# Reading an antibody interface with an EthD domain-containing protein

The target is an EthD domain-containing protein from Sphingomonadaceae.

Target sequence: MIRMLFCLHRLPSLSLEEFQTYWLETHAPLVARHAPTIGLALYRQHHRLDDPVLGGLLKGRLADQPFDGVAELGWNSEADLLGSGHDPARRTANRELFEDEQRFIDLPRSPIFFARSHTIVGG

Starting antibody Fv, numbered sequentially along each chain: VH: QVELVQSGAEVKKPGESLKISCKGSGYTFTVYPIGWVRQAPGKGLEWMGIIIPIFDSIRYSPSFQGQVTISADKSISTAYLQWSSLKASDTAMYYCATPDGSSTYFEYWGQGTLVTVSS VL: DIALTQPASVSGSPGQSITISCTGTSSDVGRLDFLSWYQQHPGKAPKLMIYDVSRRPSGVSNRFSGSKSGNTASLTISGLQAEDEADYYCSSYVIKNSSYVFGGGTKLTVL

Folding the sequences together gives this model.
């Protein structure tokens, strides 16, 4: 399965809670509706926990400012990811998703990359 | 062809309970939010709340928090609006509505359920 | 709290253009980026006419257009027709508390 990880920073005008609520309650249903059209087989949202105790565990790692969340997308094959050469429905779905992302994501600060996952523990 | 079909008109007395329904068809019910909107006689539209069935996530307008219960039964693609004790001021038309594109507007509307509460 | 203000009524003659305004309070409505417009004929459910300020759903006439300036959105109906006589509501999603608000409504009369 090919994974895509989208590491999100929220728009400056949103609190973490406002961003996470929109992402789950507004954006996620939109992704789920378009999943068959874009060939998507997996969609997970990893919401940053804003807990001082948990945050304290990370201070020794000297990490940069954390992302507000990470979207994890998955396709069973490159063919599912790319689709056919002409697919107006796929183009419309991708446009709607991108437009909705602009409503809550600071896109220039939100890196995105493809990945392969290896499960070492937990599976 | 998203379709929302609401339960029929109701005539009730103050203090009675009521549960009205909104059945969705022509789409995957669980991934569409269902909003409830009230319209009192001769008045405007008021948003009451919304449910996202896949998450059982419910949000209420502050004006309706604690006044009504929103729920859904995913197995029969049906959302509900429920009162434990009706008041005369609950007399209104009640609509369910759901988006098609982003979840920030209501593209599809049910036909409405008229609820009349009178002594 | 969150409020959208509309004029109570507007009127126009067939063939004219009219504009209905919707003004948000500055406290909670933000920039009106999620502004939508609904048409409601008597005894009927509302119908979506404009979403995201200026976009039309499939099947809505291009005589209907939307715009905004500052915290005021506008619905413009060109080439006014008798069937345009209805109530019109603006509505906004509000990210801050994951809620929706409707304006008070505007009655359009076609003279």
């Amino acid at each position: 399965m090919i994974r895509m990880l989208f590491c999100l920073h929220r728009l400056p005008s949103l609190s973490l809670e406002e961003f996470q609520t929109y992402w789950l309650e507004t954006h996620a249903p939109l992704v789920a509706r378009h999943a068959p059209t874009i060939g998507l087989a997996l969609y997970r949202q990893h919401h940053r926990l804003d807990d001082p105790v948990l945050g304290g565990l990370l201070k020794g790692r000297l990490a940069d400012q954390p992302f507000d969340g990470v979207a994890e997308l998955g396709w069973n094959s490159e063919a599912d990811l790319l689709g056919s050469g002409h697919d107006p429905a796929r183009r419309t779905a991708n446009r709607e998703l991108f437009e909705d992302e602009q409503r809550f994501i600071d896109l220039p600060r939100s890196p995105i990359f493809f990945a392969r996952s290896h499960t070492i523990v937990g599976g | 062809q998203v379709e929302l079909v609401q339960s029929g008109a109701e005539v009730k007395k103050p203090g009675e309970s009521l549960k009205i329904s909104c059945k969705g068809s022509g789409y995957t019910f669980t991934v569409y939010p269902i909003g409830w909107v009230r319209q009192a006689p001769g008045k405007g539209l008021e948003w009451m709340g919304i449910i996202i069935p896949i998450f059982d996530s419910i949000r209420y307008s502050p004006s309706f928090q604690g006044q009504v219960t929103i729920s859904a039964d995913k197995s029969i693609s049906t959302a509900y609006l429920q009162w434990s004790s009706l008041k005369a001021s609950d007399t209104a038309m009640y609509y369910c509505a759901t988006p098609d594109g982003s979840s920030t507007y209501f593209e599809y509307w049910g036909q409405g359920t008229l609820v009349t509460v009178s002594s | 709290d969150i409020a959208l203000t509309q004029p109570a009524s507007v009127s126009g003659s067939p063939g004219q253009s009219i504009t209905i305004s919707c003004t948000g309070t500055s406290s909670d409505v933000g920039r009106l980026d999620f502004l939508s417009w609904y048409q409601q004929h008597p005894g009927k459910a509302p119908k979506l006419m404009i979403y995201d300020v200026s976009r039309r759903p499939s099947g809505v006439s291009n005589r209907f257009s939307g715009s905004k300036s500052g915290n005021t959105a506008s619905l413009t109906i060109s080439g006014l027709q008798a069937e345009d006589e209805a109530d019109y509501y603006c509505s906004s999603y509000v990210i801050k508390n994951s809620s929706y608000v409707f304006g008070g409504g505007t009655k359009l009369t076609v003279l």

Every structure and binding effect described here is a computational prediction, not a measurement.

## The loops facing the target's helices

Problem: With the starting Fv as the template, is the heavy-chain P33->L / light-chain S98->Y variant predicted to be the better binder?

Solution: No, it is predicted to be far worse. In the template, heavy-chain P33 grazes target P29 and R33, and light-chain S98 grazes target T21 and E25. The variant has no reliable bound arrangement. Larger side chains may crowd these spots, but neither substitution can be blamed individually.

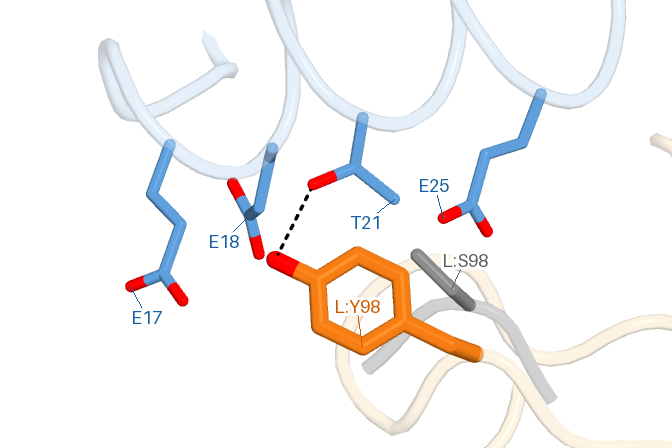
Light-chain S98->Y near target E17, E18, T21 and E25, with the old side chain gray, the new one orange and target residues blue. Each close-up shows one of several predicted models, with close polar atoms joined by dashes; the discussion ignores those that don't recur across predictions.

Problem: Is heavy-chain S103->P positive, negative or null for affinity?

Solution: Strongly negative, the prediction says. This CDR-H3 serine rests against target T26 and hydrogen-bonds to its backbone. With proline, no convincing complex emerges. Proline lacks a hydroxyl and restricts the backbone, which this version of the loop may tolerate poorly.

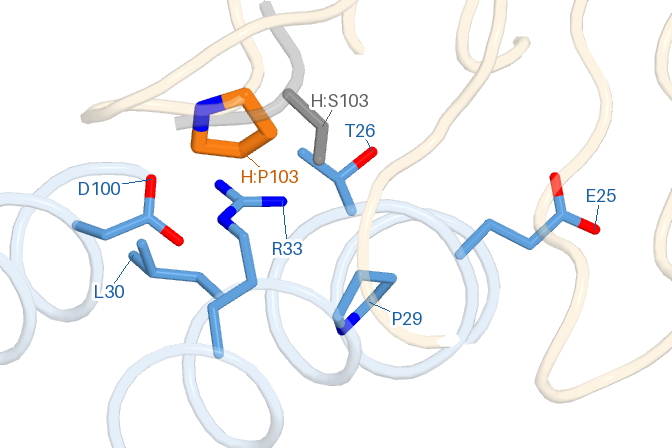
Heavy-chain S103->P with target T26, P29, L30 and R33.

Problem: Would heavy-chain Y32->E / light-chain R55->H disrupt binding?

Solution: Yes, predicted binding is severely disrupted. Heavy-chain Y32 lies against target R33, while light-chain R55 forms a salt bridge with target E99. The design gives up both an aromatic surface and a dependable positive charge, and its placement becomes uncertain. Either loss could be responsible.

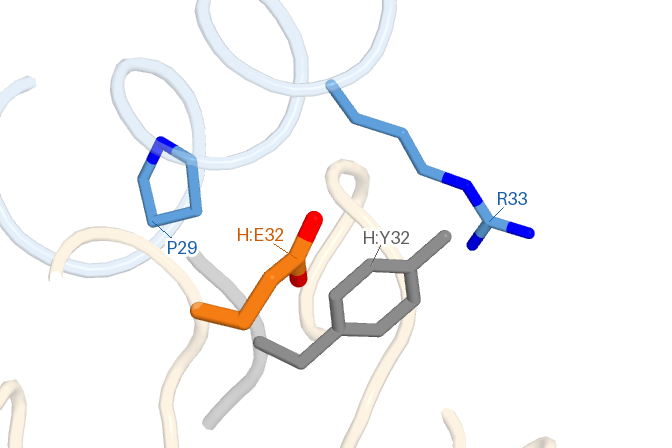
Heavy-chain Y32->E with target P29 and R33.

Problem: Is the heavy-chain S103->D variant predicted to bind better?

Solution: No, it is predicted to be much worse. A charged aspartate cannot donate a hydrogen bond as serine can, and may be costly to bury beside target T26. There is no trustworthy structure to check that idea against. The starting Fv remains the template.

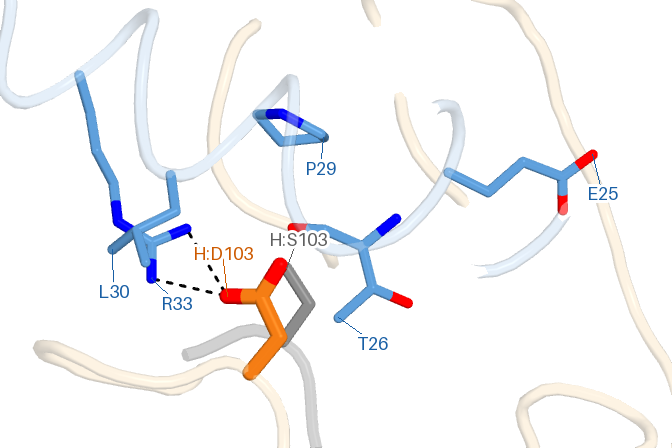
Heavy-chain S103->D with target E25, T26, P29 and R33.

## CDR-L3 and the patch around target E18

Problem: How would you rate light-chain K96->S for affinity: positive, negative or null?

Solution: Null, most likely, as the design ranks about level. The lysine leans on target E18, which serine hardly reaches, and light-chain I95 also loses contact with that glutamate. These contacts seem to contribute little, and the template keeps its lysine.

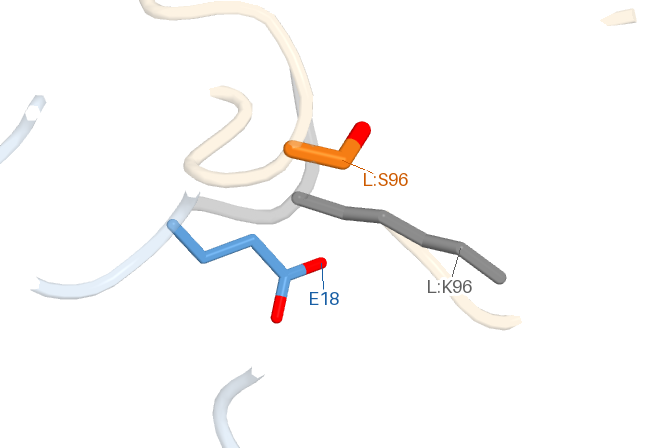
Light-chain K96->S beside target E18.

Problem: Would light-chain I95->Y disrupt binding to the target?

Solution: No, it is predicted to enhance binding. Isoleucine sits against target L14, E18 and Y22. Tyrosine keeps those contacts and adds a hydrogen bond to the backbone of target R103. Its ring plausibly does the same nonpolar job while its hydroxyl supplies an extra anchor. This design becomes the template.

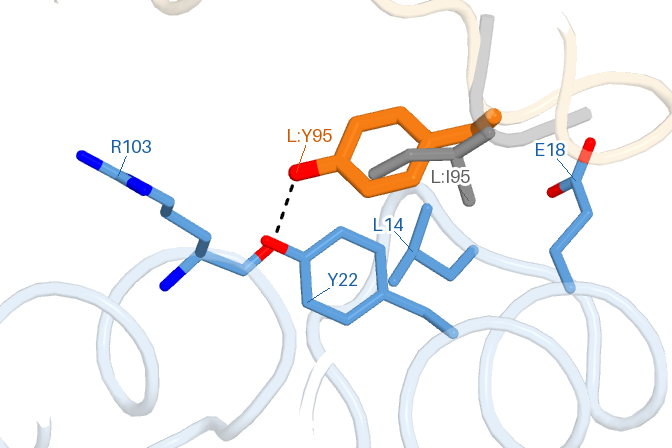
Light-chain I95->Y among target L14, E18, Y22 and R103.

## CDR-H2 and CDR-H3

Problem: Is the heavy-chain F55->V variant predicted to be the better binder?

Solution: Yes, it is predicted to be far better. In CDR-H2, phenylalanine touches target L24, A28 and P29, whereas valine keeps only L24. Its neighbors gain, however: heavy-chain P33 and I54 now meet target P29, and heavy-chain S57 settles against target E25. The bulky ring may have been holding them away from the helix. Valine is carried forward.

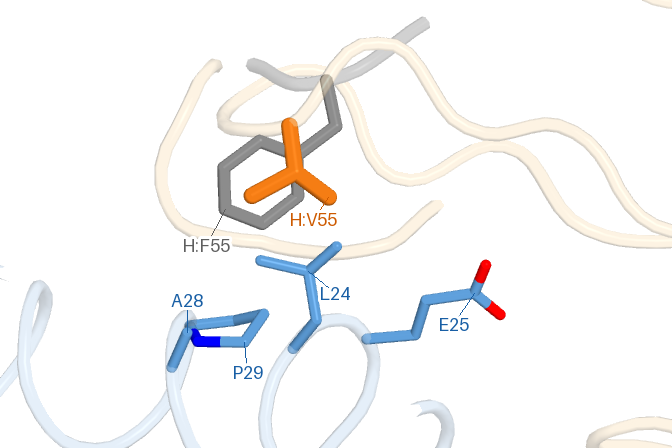
Heavy-chain F55->V with target L24, E25, A28 and P29.

Problem: Is heavy-chain S57->K positive, negative or null for affinity?

Solution: Null, by prediction. Lysine still touches target E25, but loses serine's hydrogen bond and forms no salt bridge in return. Elsewhere, heavy-chain S102 gains a hydrogen bond to target R103, perhaps offsetting the loss. Placing opposite charges near each other does not ensure that they pair. The template is unchanged.

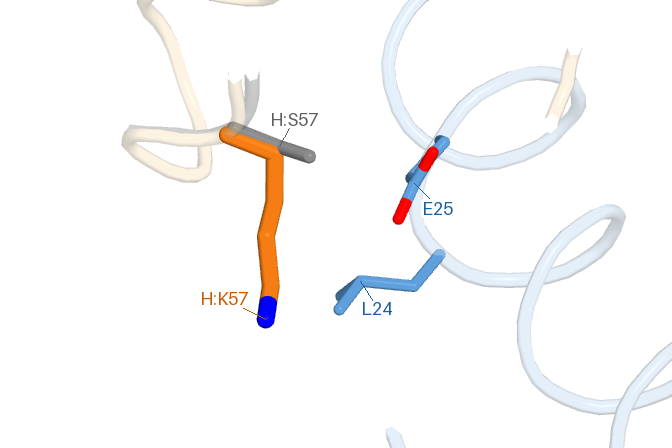
Heavy-chain S57->K with target L24 and E25.

Problem: Would heavy-chain G101->H / S103->P disrupt binding?

Solution: No, modelled binding improves, and both substitutions join the template. The glycine backbone and the serine give up hydrogen bonds to target R33, and the serine's bond to the target T26 backbone goes too. In exchange, histidine meets target E96 and proline nestles against target T26 and D100. Heavy-chain D100 gains a salt bridge to target R33, and heavy-chain S102 a hydrogen bond to target R103.

The same proline ranks far worse alone in the starting Fv, so context matters. Histidine may help the loop accommodate it, but the template has also changed elsewhere, and neither substitution can take sole credit.

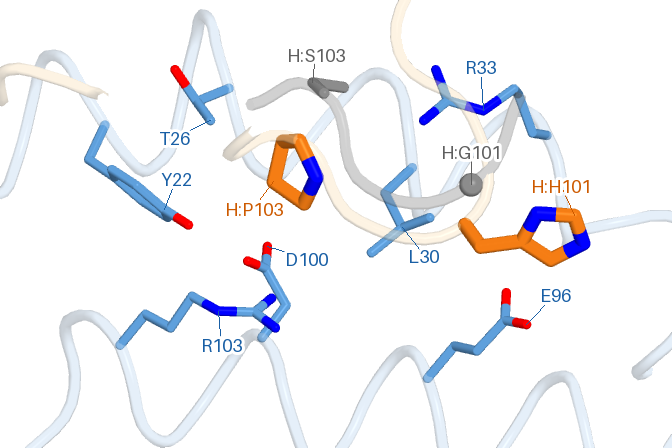
Heavy-chain G101->H / S103->P with target T26, R33, E96, D100 and R103.

Problem: Is the heavy-chain I54->V variant predicted to bind better?

Solution: No, it is predicted to be comparable. Both branched side chains contact target P29, so isoleucine's extra carbon appears dispensable. The template retains isoleucine.

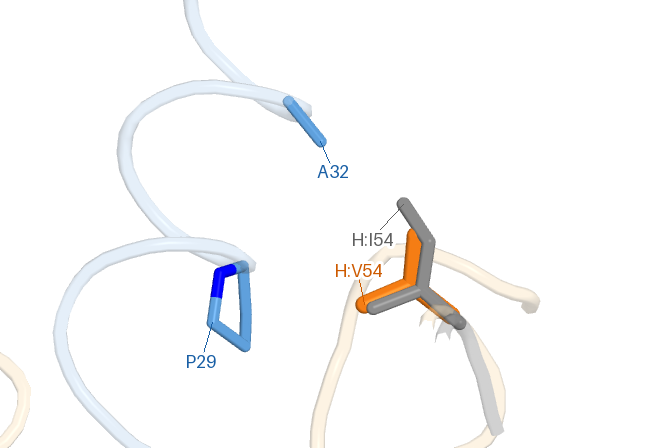
Heavy-chain I54->V with target P29 and A32.

Problem: Would you rate heavy-chain P99->Y as positive, negative or null for affinity?

Solution: Negative, in the prediction, so proline stays. Proline only brushes target R33, and tyrosine merely skims target E25, T26 and R33. Heavy-chain H101 gains a hydrogen bond to target E96, and a close approach of like charges between light-chain R55 and target R103 disappears. Both changes look helpful, so the contacts do not explain the decline.

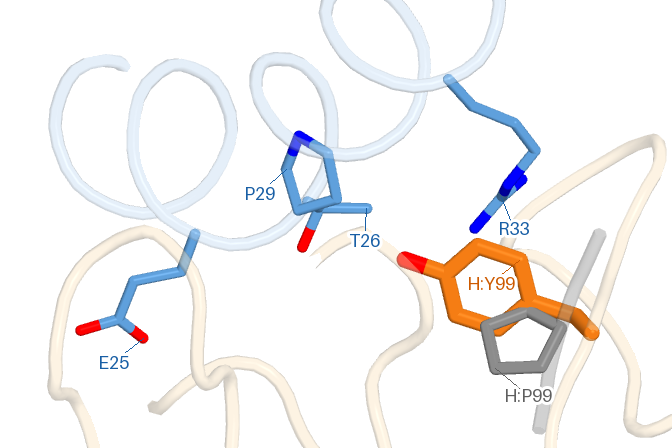
Heavy-chain P99->Y with target E25, T26, P29 and R33.

Problem: Would heavy-chain R59->I / P99->N disrupt binding?

Solution: Yes, computed binding falls sharply. Heavy-chain R59 forms a salt bridge with target E25 that isoleucine cannot make, while asparagine replaces a rigid proline at the base of CDR-H3. The variant cannot be placed reliably on the target, and the two effects cannot be separated.

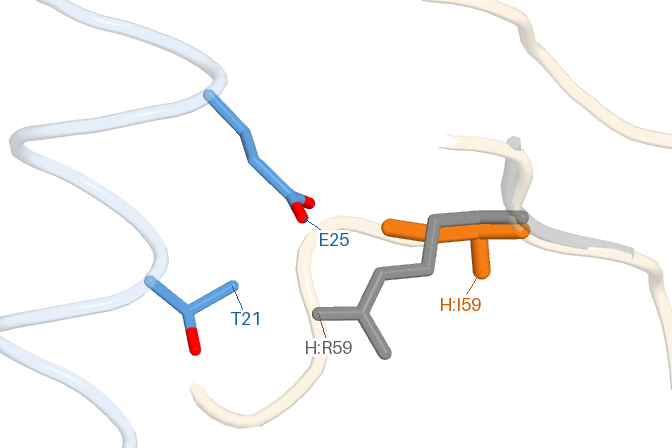
Heavy-chain R59->I near target T21 and E25, with the variant overlaid on the template's pose.

Problem: Is the heavy-chain I52->D variant predicted to be the better binder?

Solution: No, it is predicted to be far worse. Isoleucine lies against target E25, whereas aspartate contacts target P29. Heavy-chain I54 picks up target A32 and R33, while heavy-chain V31 loses its contact with the former and its backbone hydrogen bond to the latter. Repulsion between aspartate and target E25 may push the loops along the helix. Isoleucine stays.

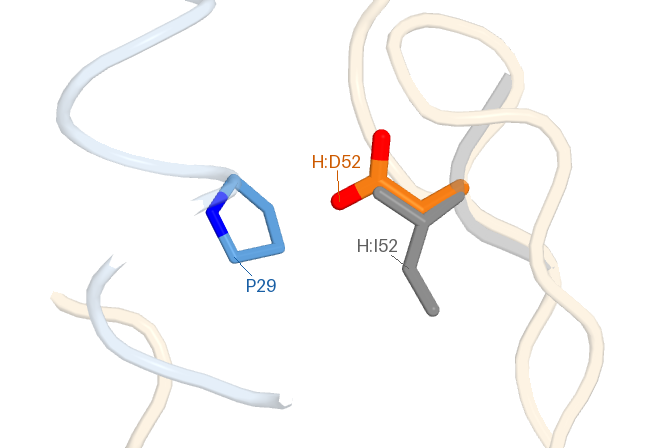
Heavy-chain I52->D near target P29, with the template overlaid on the variant's pose.

Problem: Is heavy-chain R59->E positive, negative or null for affinity?

Solution: It is expected to be strongly negative. Glutamate turns the salt-bridge partner of target E25 into a like charge, and no dependable complex is found. This lone substitution supports a role for arginine's positive charge, though lost attraction and added repulsion may both contribute.

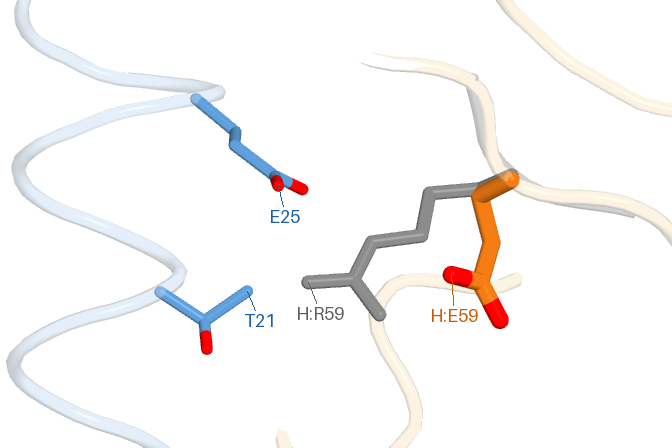
Heavy-chain R59->E near target T21 and E25, with the variant superimposed on the template's pose.

Problem: Would heavy-chain P103->V disrupt binding?

Solution: Yes, predicted binding is much weaker. Valine still touches target T26, but trades target D100 for L30. Heavy-chain D100 loses its salt bridge to target R33, and heavy-chain H101 leaves target E96. Since valine is similar in size, proline's value here probably lies in how it shapes the loop. The template keeps it.

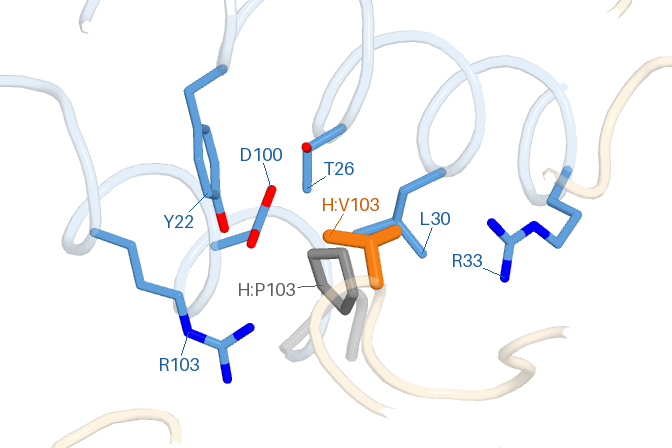
Heavy-chain P103->V with target T26, L30, R33 and D100.

Problem: Is the heavy-chain S57->T variant predicted to bind better?

Solution: No, it is predicted to be about the same, and serine stays. Threonine remains against target E25 but, despite its hydroxyl, makes no hydrogen bond there. Together with the lysine design, this suggests that the bond is optional.

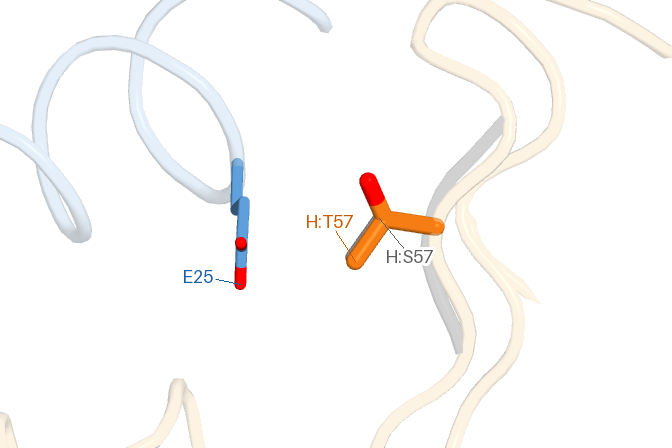
Heavy-chain S57->T beside target E25.

## CDR-L3 and the patch around target Y22

Problem: Is light-chain Y95->P positive, negative or null for affinity?

Solution: The predicted effect is large and negative. Proline retains contact with target Y22 but loses target L14, E18 and the hydrogen bond to the R103 backbone. Contacts shift farther away too, with heavy-chain H101 leaving target E96 and light-chain S98 meeting target E25. Proline is probably too short to span the patch and may reshape the loop. Tyrosine stays.

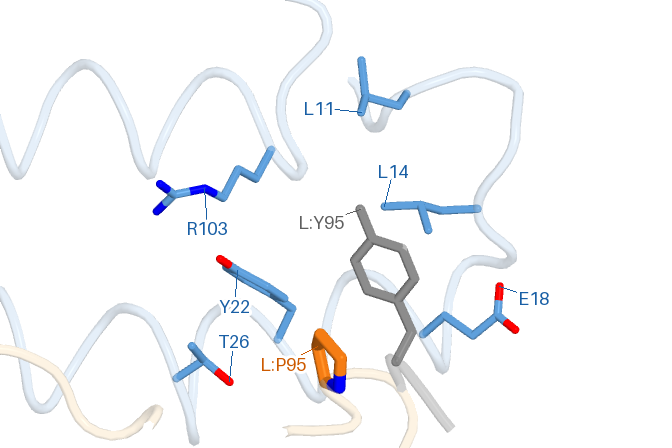
Light-chain Y95->P with target L14, E18, Y22 and R103.

## The whole interface

The best design carries heavy-chain F55->V / G101->H / S103->P and light-chain I95->Y, and is predicted to bind far better than the starting Fv.

Its sequence: VH: QVELVQSGAEVKKPGESLKISCKGSGYTFTVYPIGWVRQAPGKGLEWMGIIIPIVDSIRYSPSFQGQVTISADKSISTAYLQWSSLKASDTAMYYCATPDHSPTYFEYWGQGTLVTVSS VL: DIALTQPASVSGSPGQSITISCTGTSSDVGRLDFLSWYQQHPGKAPKLMIYDVSRRPSGVSNRFSGSKSGNTASLTISGLQAEDEADYYCSSYVYKNSSYVFGGGTKLTVL

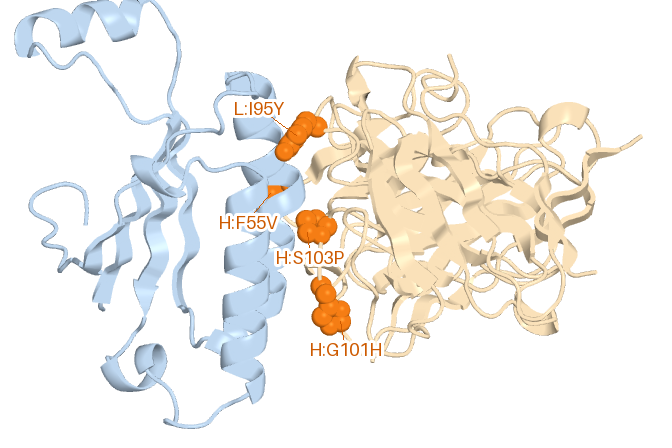
The final complex, with the target pale blue, the antibody pale orange and side chains that differ from the start as orange spheres.

Along the target helix bearing E25 and P29, the predictions favor branched nonpolar side chains: isoleucine at heavy-chain 52, isoleucine or valine at 54, and valine over phenylalanine at 55. They also favor heavy-chain R59 as a positive partner for target E25.

In CDR-H3, they favor heavy-chain H101 and P103 together, facing target E96, T26 and D100, with heavy-chain P99 retained and heavy-chain D100 paired with target R33. At light-chain 95, they favor tyrosine, which both covers target L14, E18 and Y22 and reaches the backbone of target R103. Heavy-chain 57 and light-chain 96 tolerate the polar replacements tried.

The predictions argue against acids at heavy-chain 52 and 59, near target E25, as well as aspartate or valine at heavy-chain 103 and proline at light-chain 95. Heavy-chain Y32 and P33 and light-chain R55 and S98 are also safer left alone, though that evidence comes only from paired substitutions.